# Fitting a nanobody to a clostridial nuclease domain

How does a binder cover an oily patch when charged and polar groups lie all around it? Burying hydrocarbon is favorable, but a polar group that loses its water needs a new partner. That is the problem posed by our target, a Phage-Barnase-EndoU-ColicinE5/D-RelE like nuclease 3 domain-containing protein from Clostridium.

The target sequence, possibly a single domain: MLIKDYTEDQIKGLIKIIKDCVCDARYTISLDDNKIENLQFIEEYNINENKRIDILYNIEYTDFCYGLKNMKDGILKNDLYVFCPKRELYNIQGKKELIDIYLKFSIIRNECEEYKVIVSLHKRNKPITYIFRHGTQKLEKEG

The starting nanobody: QVQLVESGGGLVQPGRSLRLSCAASGYTVSDFWMAWYRQAPGKQRELVASILLLDLTTYADSVKGRFTISRDNGKNTVYLQMNSLKPEDTAVYYCNVIGLDYWGQGTQVTVSS

Here is the predicted structure of the unmutated complex.
């Protein structure tokens, strides 16, 4: 289910596609399965549109964690891609915090054959691993 | 179900070219990260080339400048154009969606004088 067999060049290419979509406003924030966590994050840190764009546009390949295969009833669905960048954010009380942000991307095509990104974002609340950090492919700080 | 059928392999002399084809059914190749892999006898399967959305391509260092991955969405087919073939390119070549653990028979490429 988890996919870790990616090269740096593959993830840099993926990031280019994501950033192009964000830059052209071809993205949507998903509130479905993670609605509570997404809304809590947005509310706790006053995440407006500009902050969302800033978080998404500044992802790097070293933020990449893994891909997820999405197979339903023998039908292969679009893959999901997980990044977990660190950002300095101010909470609603004005205190600065360094936050790990869980980002999950789905990339789909619209009717015009243009790619669009669906993004789920929330505060990381479980251990996560990064495949391009420390150059050794080591698992990071597991809980 | 998902099926991938590789074809176009053969026996060729060094310096010649081959074009491999990968016909897919059960999904649309333009929605996925497609790749060619190869496996020589006694070696691990290795990534050769990949093609992502918007035709973004990547290549292993050993084949850069000689191999070109492409796709034809109308035929739901991925191609690997292999130019300037060398004996070390000898392998069974496989096409797949990245991260999918279903493999076809592959197509044999043999580069020998």
């Amino acid at each position: 289910m988890l996919i870790k067999d990616y090269t740096e060049d593959q993830i840099k290419g993926l990031i280019k596609i994501i950033k192009d979509c964000v830059c052209d406003a071809r993205y949507t924030i998903s509130l479905d399965d993670n609605k509570i966590e997404n809304l809590q994050f947005i509310e706790e840190y006053n995440i407006n549109e500009n902050k969302r764009i800033d978080i998404l546009y500044n992802i790097e390949y070293t933020d990449f964690c893994y891909g997820l295969k999405n197979m339903k009833d023998g039908i292969l669905k679009n893959d999901l891609y997980v990044f977990c960048p660190k950002r300095e954010l101010y909470n609603i009380q004005g205190k600065k915090e360094l936050i790990d942000i869980y980002l999950k991307f789905s990339i789909i095509r619209n009717e015009c054959e243009e790619y669009k990104v669906i993004v789920s974002l929330h505060k990381r609340n479980k251990p996560i691993t990064y495949i391009f950090r420390h150059g050794t492919q080591k698992l990071e700080k597991e809980g | 179900q998902v099926q991938l059928v590789e074809s176009g392999g053969g026996l060729v002399q060094p310096g010649r070219s081959l074009r491999l084809s990968c016909a897919a059914s059960g999904y649309t190749v333009s929605d996925f990260w497609m790749a060619w892999y190869r496996q020589a006898p006694g070696k691990q399967r290795e990534l050769v080339a990949s093609i992502l959305l918007l035709d973004l391509t990547t290549y292993a260092d050993s084949v850069k400048g000689r191999f070109t991955i492409s796709r034809d969405n109308g035929k739901n087919t991925v191609y690997l154009q292999m130019n300037s073939l060398k004996p070390e390119d000898t392998a069974v070549y496989y096409c797949n969606v990245i991260g999918l653990d279903y493999w076809g028979q592959g197509t044999q490429v043999t580069v020998s004088s």

Nothing here is measured: structures and outcomes alike come from a predictive model. Numbering runs sequentially along each chain, without antibody conventions.

At the outset, the nanobody's CDR2 loop lies against a target helix carrying Gln10, Gly13, Leu14 and Ile17. CDR1 reaches the target's strand residues Tyr81, Arg109 and Tyr115, while CDR3 meets its loop residues Lys69 and Leu76. Each candidate makes one or more replacements in the template, our best design at that moment, and is compared with it.

## The helix and the flanking charges

We begin with p.Asp31Glu + p.Leu56Ala, which is predicted to bind worse. In the template, Asp31 of CDR1 forms a salt bridge with the target's Arg109, and Leu56 of CDR2 rests on its Gly13. Glutamate lengthens the acid and alanine removes hydrophobic surface, but the candidate cannot be docked reliably, so we cannot tell which matters.

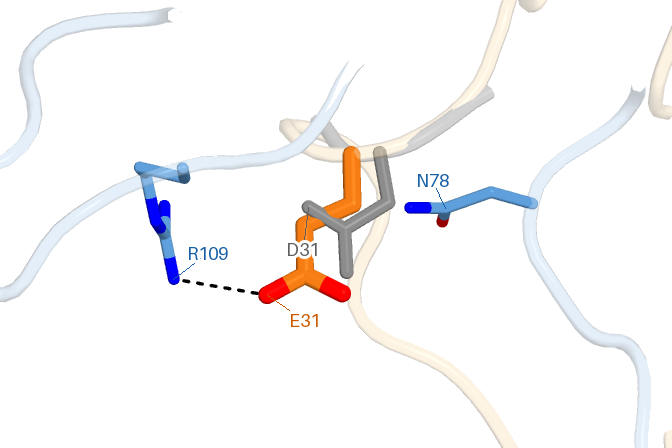
The p.Asp31Glu replacement near target Asn78 and Arg109, with the old side chain gray, the new one orange and target residues blue. Dashes in these pictures mark polar contacts in a single prediction; the discussion ignores those that don't recur across predictions.

The pair p.Leu52Ile + p.Leu100Arg is expected to enhance affinity, and it becomes the template. In CDR2, residue 52 shifts from the target's Leu14 and Ile17 to Gly13. In CDR3, a leucine that only grazed the target becomes an arginine lying along Lys69 and forming a salt bridge with Asp79. That charge pair may outweigh the backbone hydrogen bond that nanobody Ile98 loses, though the replacements are not separated.

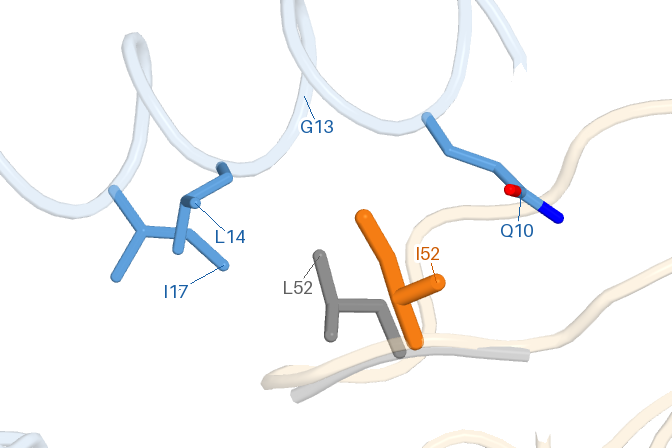
The p.Leu52Ile replacement with target Gln10, Gly13, Leu14 and Ile17.

With p.Leu56Phe + p.Arg100Leu, the nanobody is predicted to bind worse. The replacements put a ring where leucine touched the target's Gly13 and Ile17, and remove the charge that paired with Asp79. No trustworthy arrangement emerges, so phenylalanine itself remains unjudged.

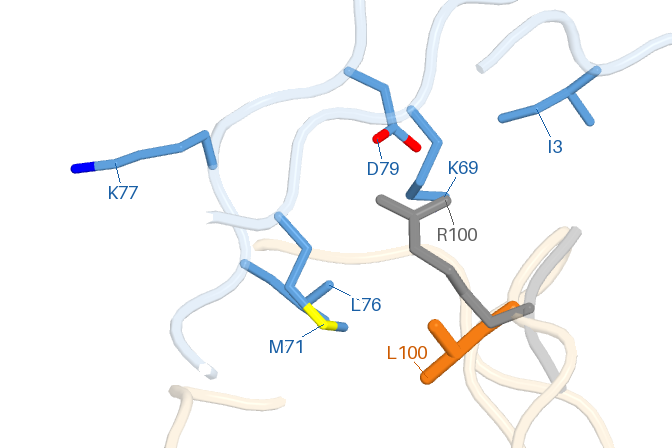
The p.Arg100Leu replacement near target Lys69, Met71 and Asp79.

On its own, p.Leu56Tyr is predicted to boost binding greatly, and we carry it forward. Leucine covered the target's Gly13 and Ile17; tyrosine covers Gly13 and Lys16. Glycine leaves an open spot on a helix, and a flat ring can plausibly fill it while leaning on the lysine's hydrocarbon stem.

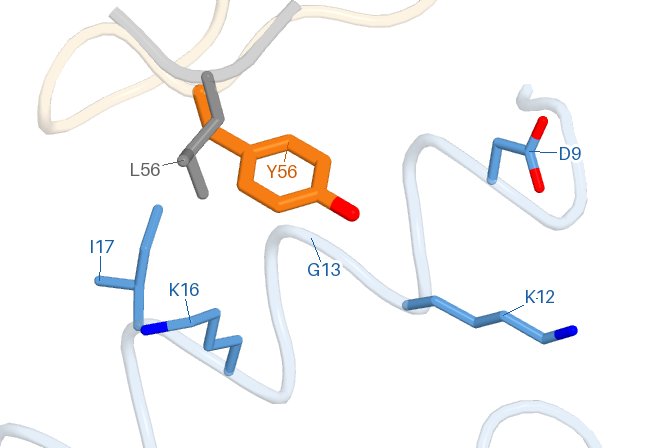
The p.Leu56Tyr replacement beside target Gly13, Lys16 and Ile17.

## The strands and the neighboring loops

Next, p.Leu53Ile + p.Arg100Leu is expected to reduce affinity sharply. In CDR2, isoleucine keeps leucine's contacts with the target's Ile107 and Tyr115 and adds Ile17. Leucine at 100, however, cannot pair with Asp79 and only brushes Lys69. The lost salt bridge is the likelier cause.

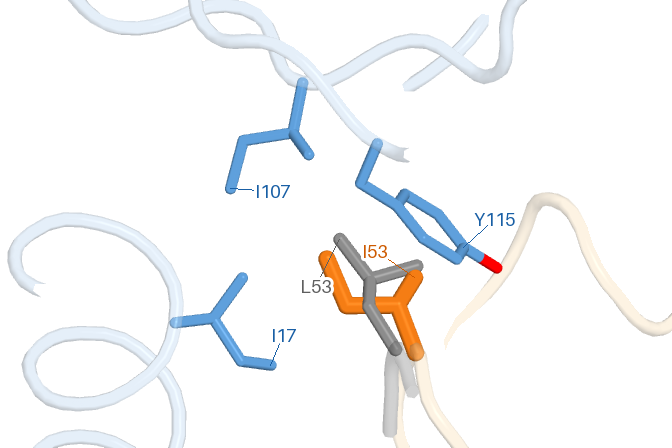
The p.Leu53Ile replacement among target Ile17, Ile107 and Tyr115.

The candidate p.Ile52His + p.Arg100Trp + p.Tyr102Phe is predicted to bind far worse. A polar ring replaces the isoleucine on the target's Gly13 and Ile17, and a neutral ring replaces the partner of Asp79. CDR3's Tyr102, only marginally near target Leu76, loses its hydroxyl. The modelled complex is too uncertain to apportion blame.

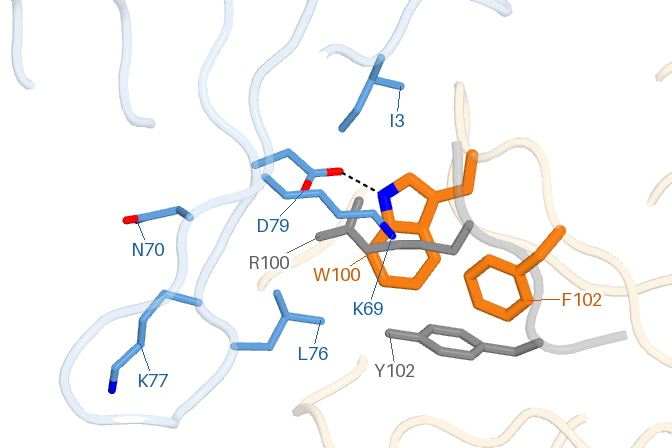
The p.Arg100Trp + p.Tyr102Phe replacements near target Lys69, Leu76 and Asp79.

Combining p.Phe32Tyr + p.Arg100Leu is predicted to diminish binding substantially. CDR1's phenylalanine lay across the target's Leu76, Lys77 and Asn78; tyrosine concentrates on Leu76 and hydrogen bonds to its backbone. The Asp79 salt bridge disappears again, and the new bond apparently does not compensate.

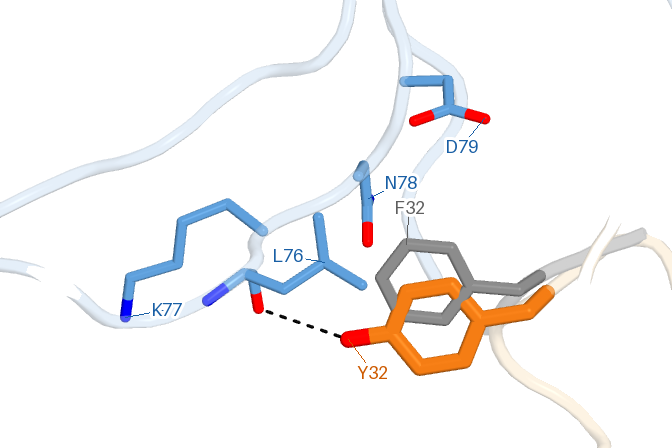
The p.Phe32Tyr replacement beside the target loop from Leu76 to Asp79.

In CDR1, p.Asp31Asn + p.Trp33Phe is predicted to bind better, giving us a new template. Asparagine surrenders the salt bridge with target Arg109. Phenylalanine keeps tryptophan's contacts with the target's Tyr6, Gln10, Leu14 and Tyr81, but loses Ile11 and the hydrogen bond to Tyr81. Those losses hardly explain a gain. Perhaps the loop settles more closely, since nanobody Ser30 now rests against Arg109 and Phe32 reaches Asp79.

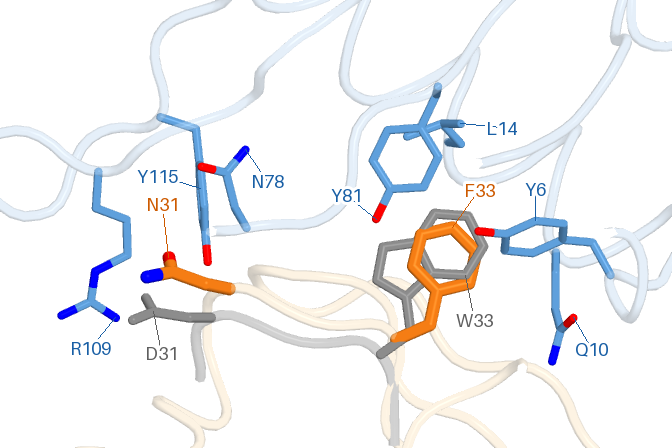
The p.Asp31Asn + p.Trp33Phe replacements with target Tyr6, Leu14, Tyr81 and Arg109.

For p.Leu53Gly + p.Arg100Thr, we see a large expected reduction in affinity. Glycine vacates the hydrophobic patch formed by the target's Ile17, Ile107 and Tyr115, and threonine offers Asp79 no charge. Nanobody Ser30 also lets go of Arg109. Either replacement could be costly.

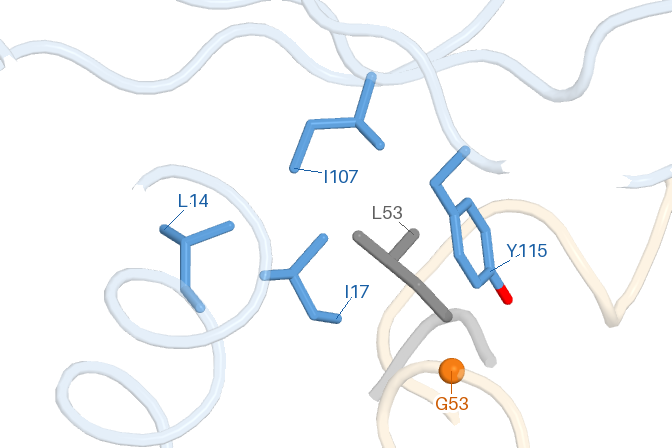
The p.Leu53Gly replacement facing target Ile17, Ile107 and Tyr115.

Taken alone, p.Phe32Tyr is predicted to leave binding about the same, so the template stays. The ring keeps the target's Asn78 and Asp79, trading close contact with Leu76 and Lys77 for a hydrogen bond to the Lys77 backbone. Although the template has changed, this suggests that the earlier penalty came from losing Arg100.

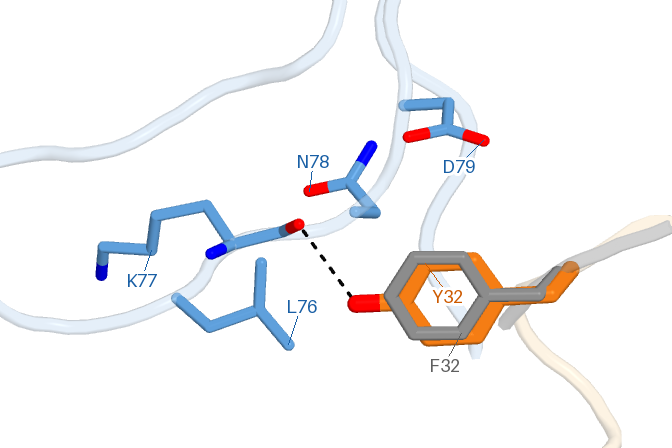
The p.Phe32Tyr replacement with target Lys77, Asn78 and Asp79.

## The helix face and the amino-terminal loop

The candidate p.Phe33Leu + p.Leu53Val is predicted to bind worse. Valine retains the target's Ile17, Ile107 and Tyr115. Leucine at 33 still touches Tyr6 and Tyr81 but no longer reaches Gln10 or Leu14, suggesting that this hollow needs a ring's breadth.

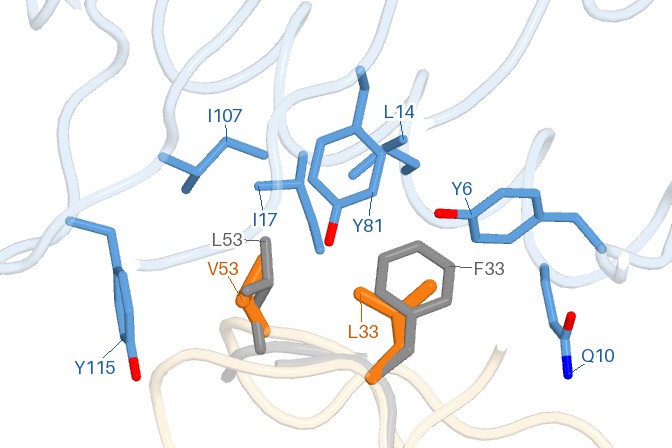
The p.Phe33Leu + p.Leu53Val replacements with target Tyr6, Leu14, Tyr81 and Tyr115.

Introducing p.Tyr27Phe + p.Ile98Arg is expected to reduce affinity markedly. CDR1's ring at 27 stays on target Leu76. In CDR3, arginine keeps isoleucine's contacts with Asp5 and Tyr6 and adds hydrogen bonds to Gln10 and the Asp5 backbone. Yet nanobody Ser30 loses its bond to Arg109, and Ser50 fits less closely against Gln10. A long, charged side chain may unsettle its neighbors, though we have not isolated it.

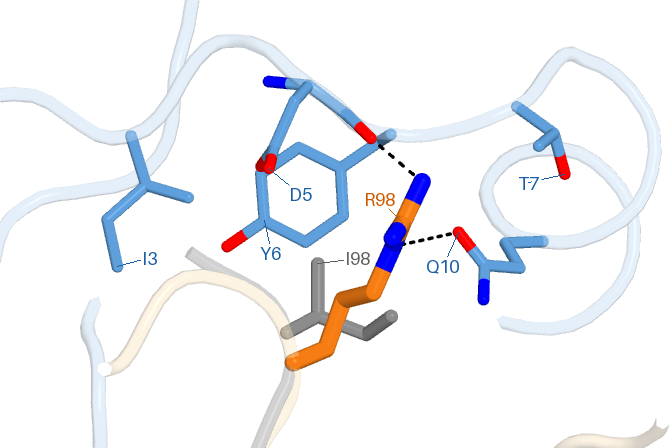
The p.Ile98Arg replacement near target Asp5, Tyr6 and Gln10.

With p.Ile52Val + p.Ile98Thr, predicted binding is essentially unchanged, and we keep the template. Valine holds the target's Gln10 and adds Leu14. Threonine keeps Asp5 and Tyr6 and hydrogen bonds to Gln10. Both positions seem to tolerate smaller branched residues.

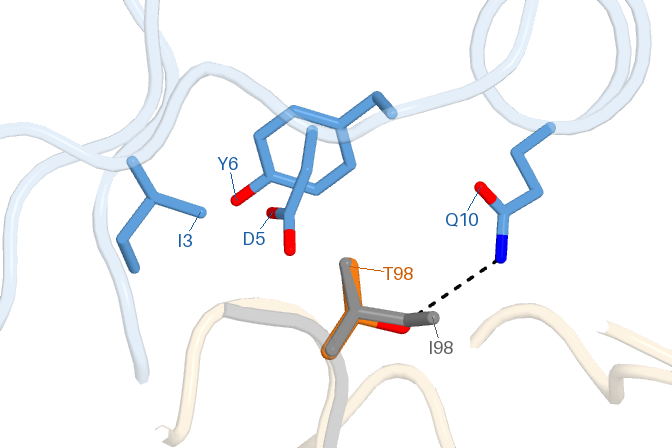
The p.Ile98Thr replacement beside target Asp5, Tyr6 and Gln10.

The single replacement p.Thr58Val is expected to have little effect on affinity and is not adopted. At the edge of CDR2, both side chains rest on the target's Asp9 and Gln10. They have similar shapes, and the hydroxyl appears dispensable.

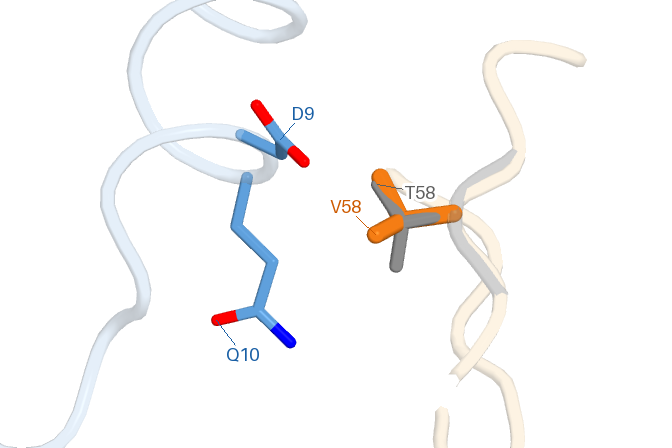
The p.Thr58Val replacement against target Asp9 and Gln10.

Together, p.Phe32Tyr + p.Ser50Thr + p.Thr58Val are predicted to boost binding, and all three enter the template. Tyr32 again bonds to the target's Lys77 backbone, while Val58 touches Asp9 but leaves Gln10. In CDR2, Thr50 preserves serine's hydrogen bond and contact with Gln10. Since the other two were neutral individually, threonine's extra methyl or the combination may be responsible; the contacts do not decide it.

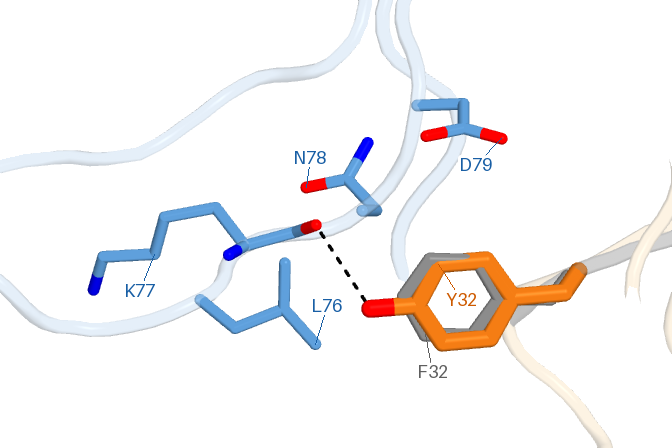
The p.Phe32Tyr replacement alongside target Lys77, Asn78 and Asp79.

## Around the three binding loops

The set p.Thr50Ser + p.Ile52Phe + p.Arg100Leu is predicted to bind much worse. Serine keeps the hydrogen bond to target Gln10 but fits less snugly. Phenylalanine leaves Gln10 and Gly13 for Leu14 and Tyr81 while retaining Ile17, and nanobody Phe33 loses Leu14, which hints at crowding. The Asp79 salt bridge is also gone, so the ring cannot be blamed alone.

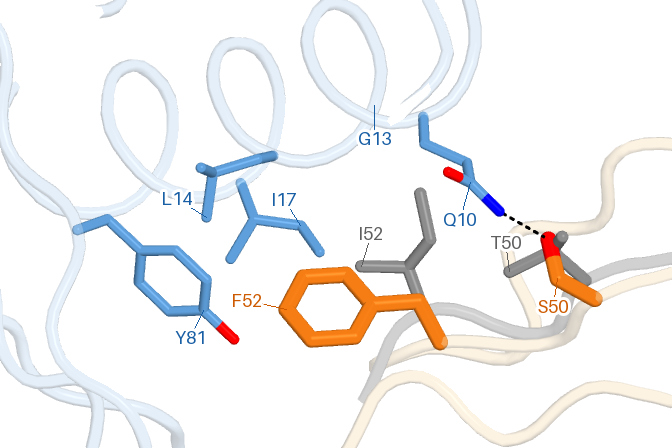
The p.Thr50Ser + p.Ile52Phe replacements with target Gln10, Leu14, Ile17 and Tyr81.

Within CDR3, p.Gly99Tyr + p.Arg100Asp is predicted to diminish binding severely. Tyrosine reaches the target's Ile3 and Lys69, which glycine scarcely approached. Aspartate finds no lasting partner, and contacts loosen in CDR1 and CDR2. An acid might seem suited to Lys69, but nearby Asp79 probably repels it.

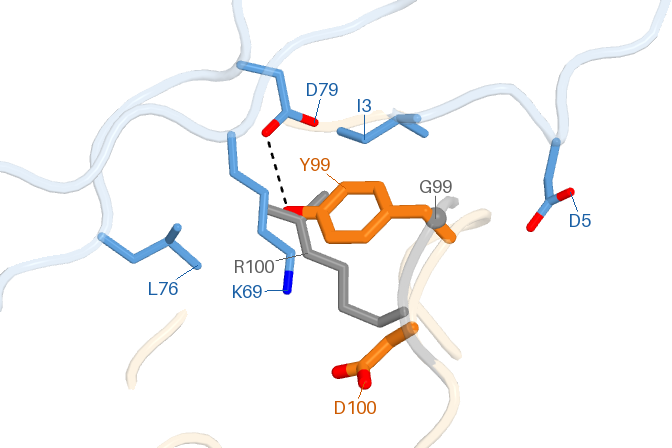
The p.Gly99Tyr + p.Arg100Asp replacements near target Ile3, Lys69 and Asp79.

Applying p.Phe33Pro + p.Leu54Gly is expected to reduce affinity greatly. Proline largely empties the hollow between the target's Tyr6, Gln10, Leu14 and Tyr81. In CDR2, glycine loses leucine's side-chain contact and backbone hydrogen bond with target Tyr115. Both remove hydrophobic surface and may also alter loop shape.

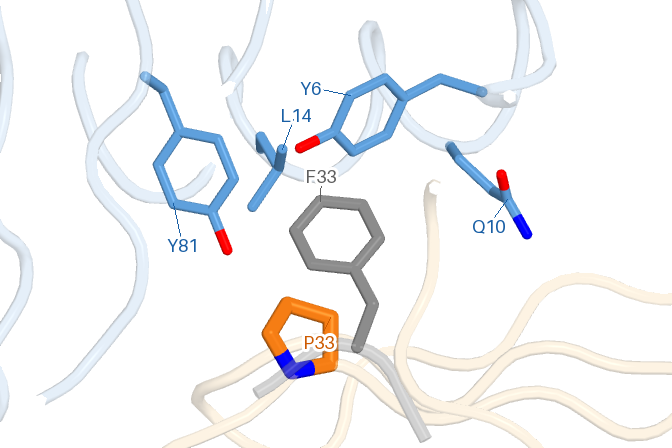
The p.Phe33Pro replacement facing target Tyr6, Gln10, Leu14 and Tyr81.

## What the target wants

The best design overall carries p.Asp31Asn + p.Phe32Tyr + p.Trp33Phe + p.Ser50Thr + p.Leu52Ile + p.Leu56Tyr + p.Thr58Val + p.Leu100Arg. It is predicted to bind far better than the start, with a confidently modelled interface.

Its sequence: QVQLVESGGGLVQPGRSLRLSCAASGYTVSNYFMAWYRQAPGKQRELVATIILLDYTVYADSVKGRFTISRDNGKNTVYLQMNSLKPEDTAVYYCNVIGRDYWGQGTQVTVSS

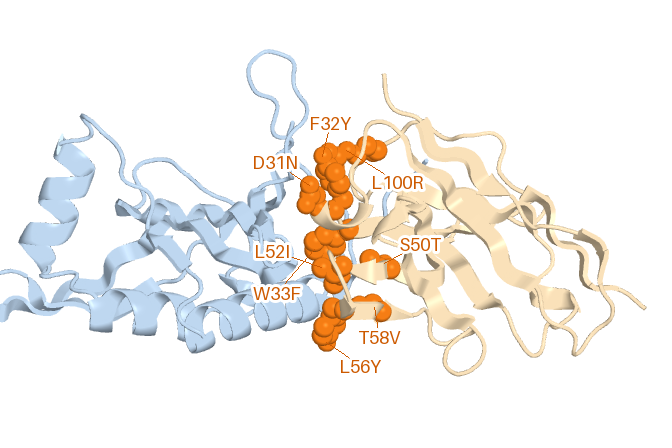
The whole final complex, with the target pale blue, the nanobody pale orange and side chains that differ from the start as orange spheres.

The predictions favor a hydrophobic center. Nanobody position 33 suits an aromatic ring between the target's Tyr6, Leu14 and Tyr81. Position 52 suits a compact branched residue against the helix, and leucines at 53 and 54 cover the patch around target Tyr115. Tyrosine at 56, over the target's Gly13 and Lys16, gives the clearest predicted gain from a single replacement.

Around that center, they favor specific polar partners: nanobody Ser30 for target Arg109, Thr50 for Gln10, and especially Arg100 for Asp79, despite the like charge of Lys69 nearby. Every candidate that gives up Arg100 is predicted to bind worse, although each carries other replacements too. Nanobody positions 32 and 58 look more forgiving, and the acid at 31 appears dispensable.

The predictions argue against removing the positive charge at 100, stripping the side chains from 53 or 54, or giving up the ring at 33. More tentatively, they discourage rings at 52 and arginine at 98, where new hydrogen bonds come with losses elsewhere in the interface.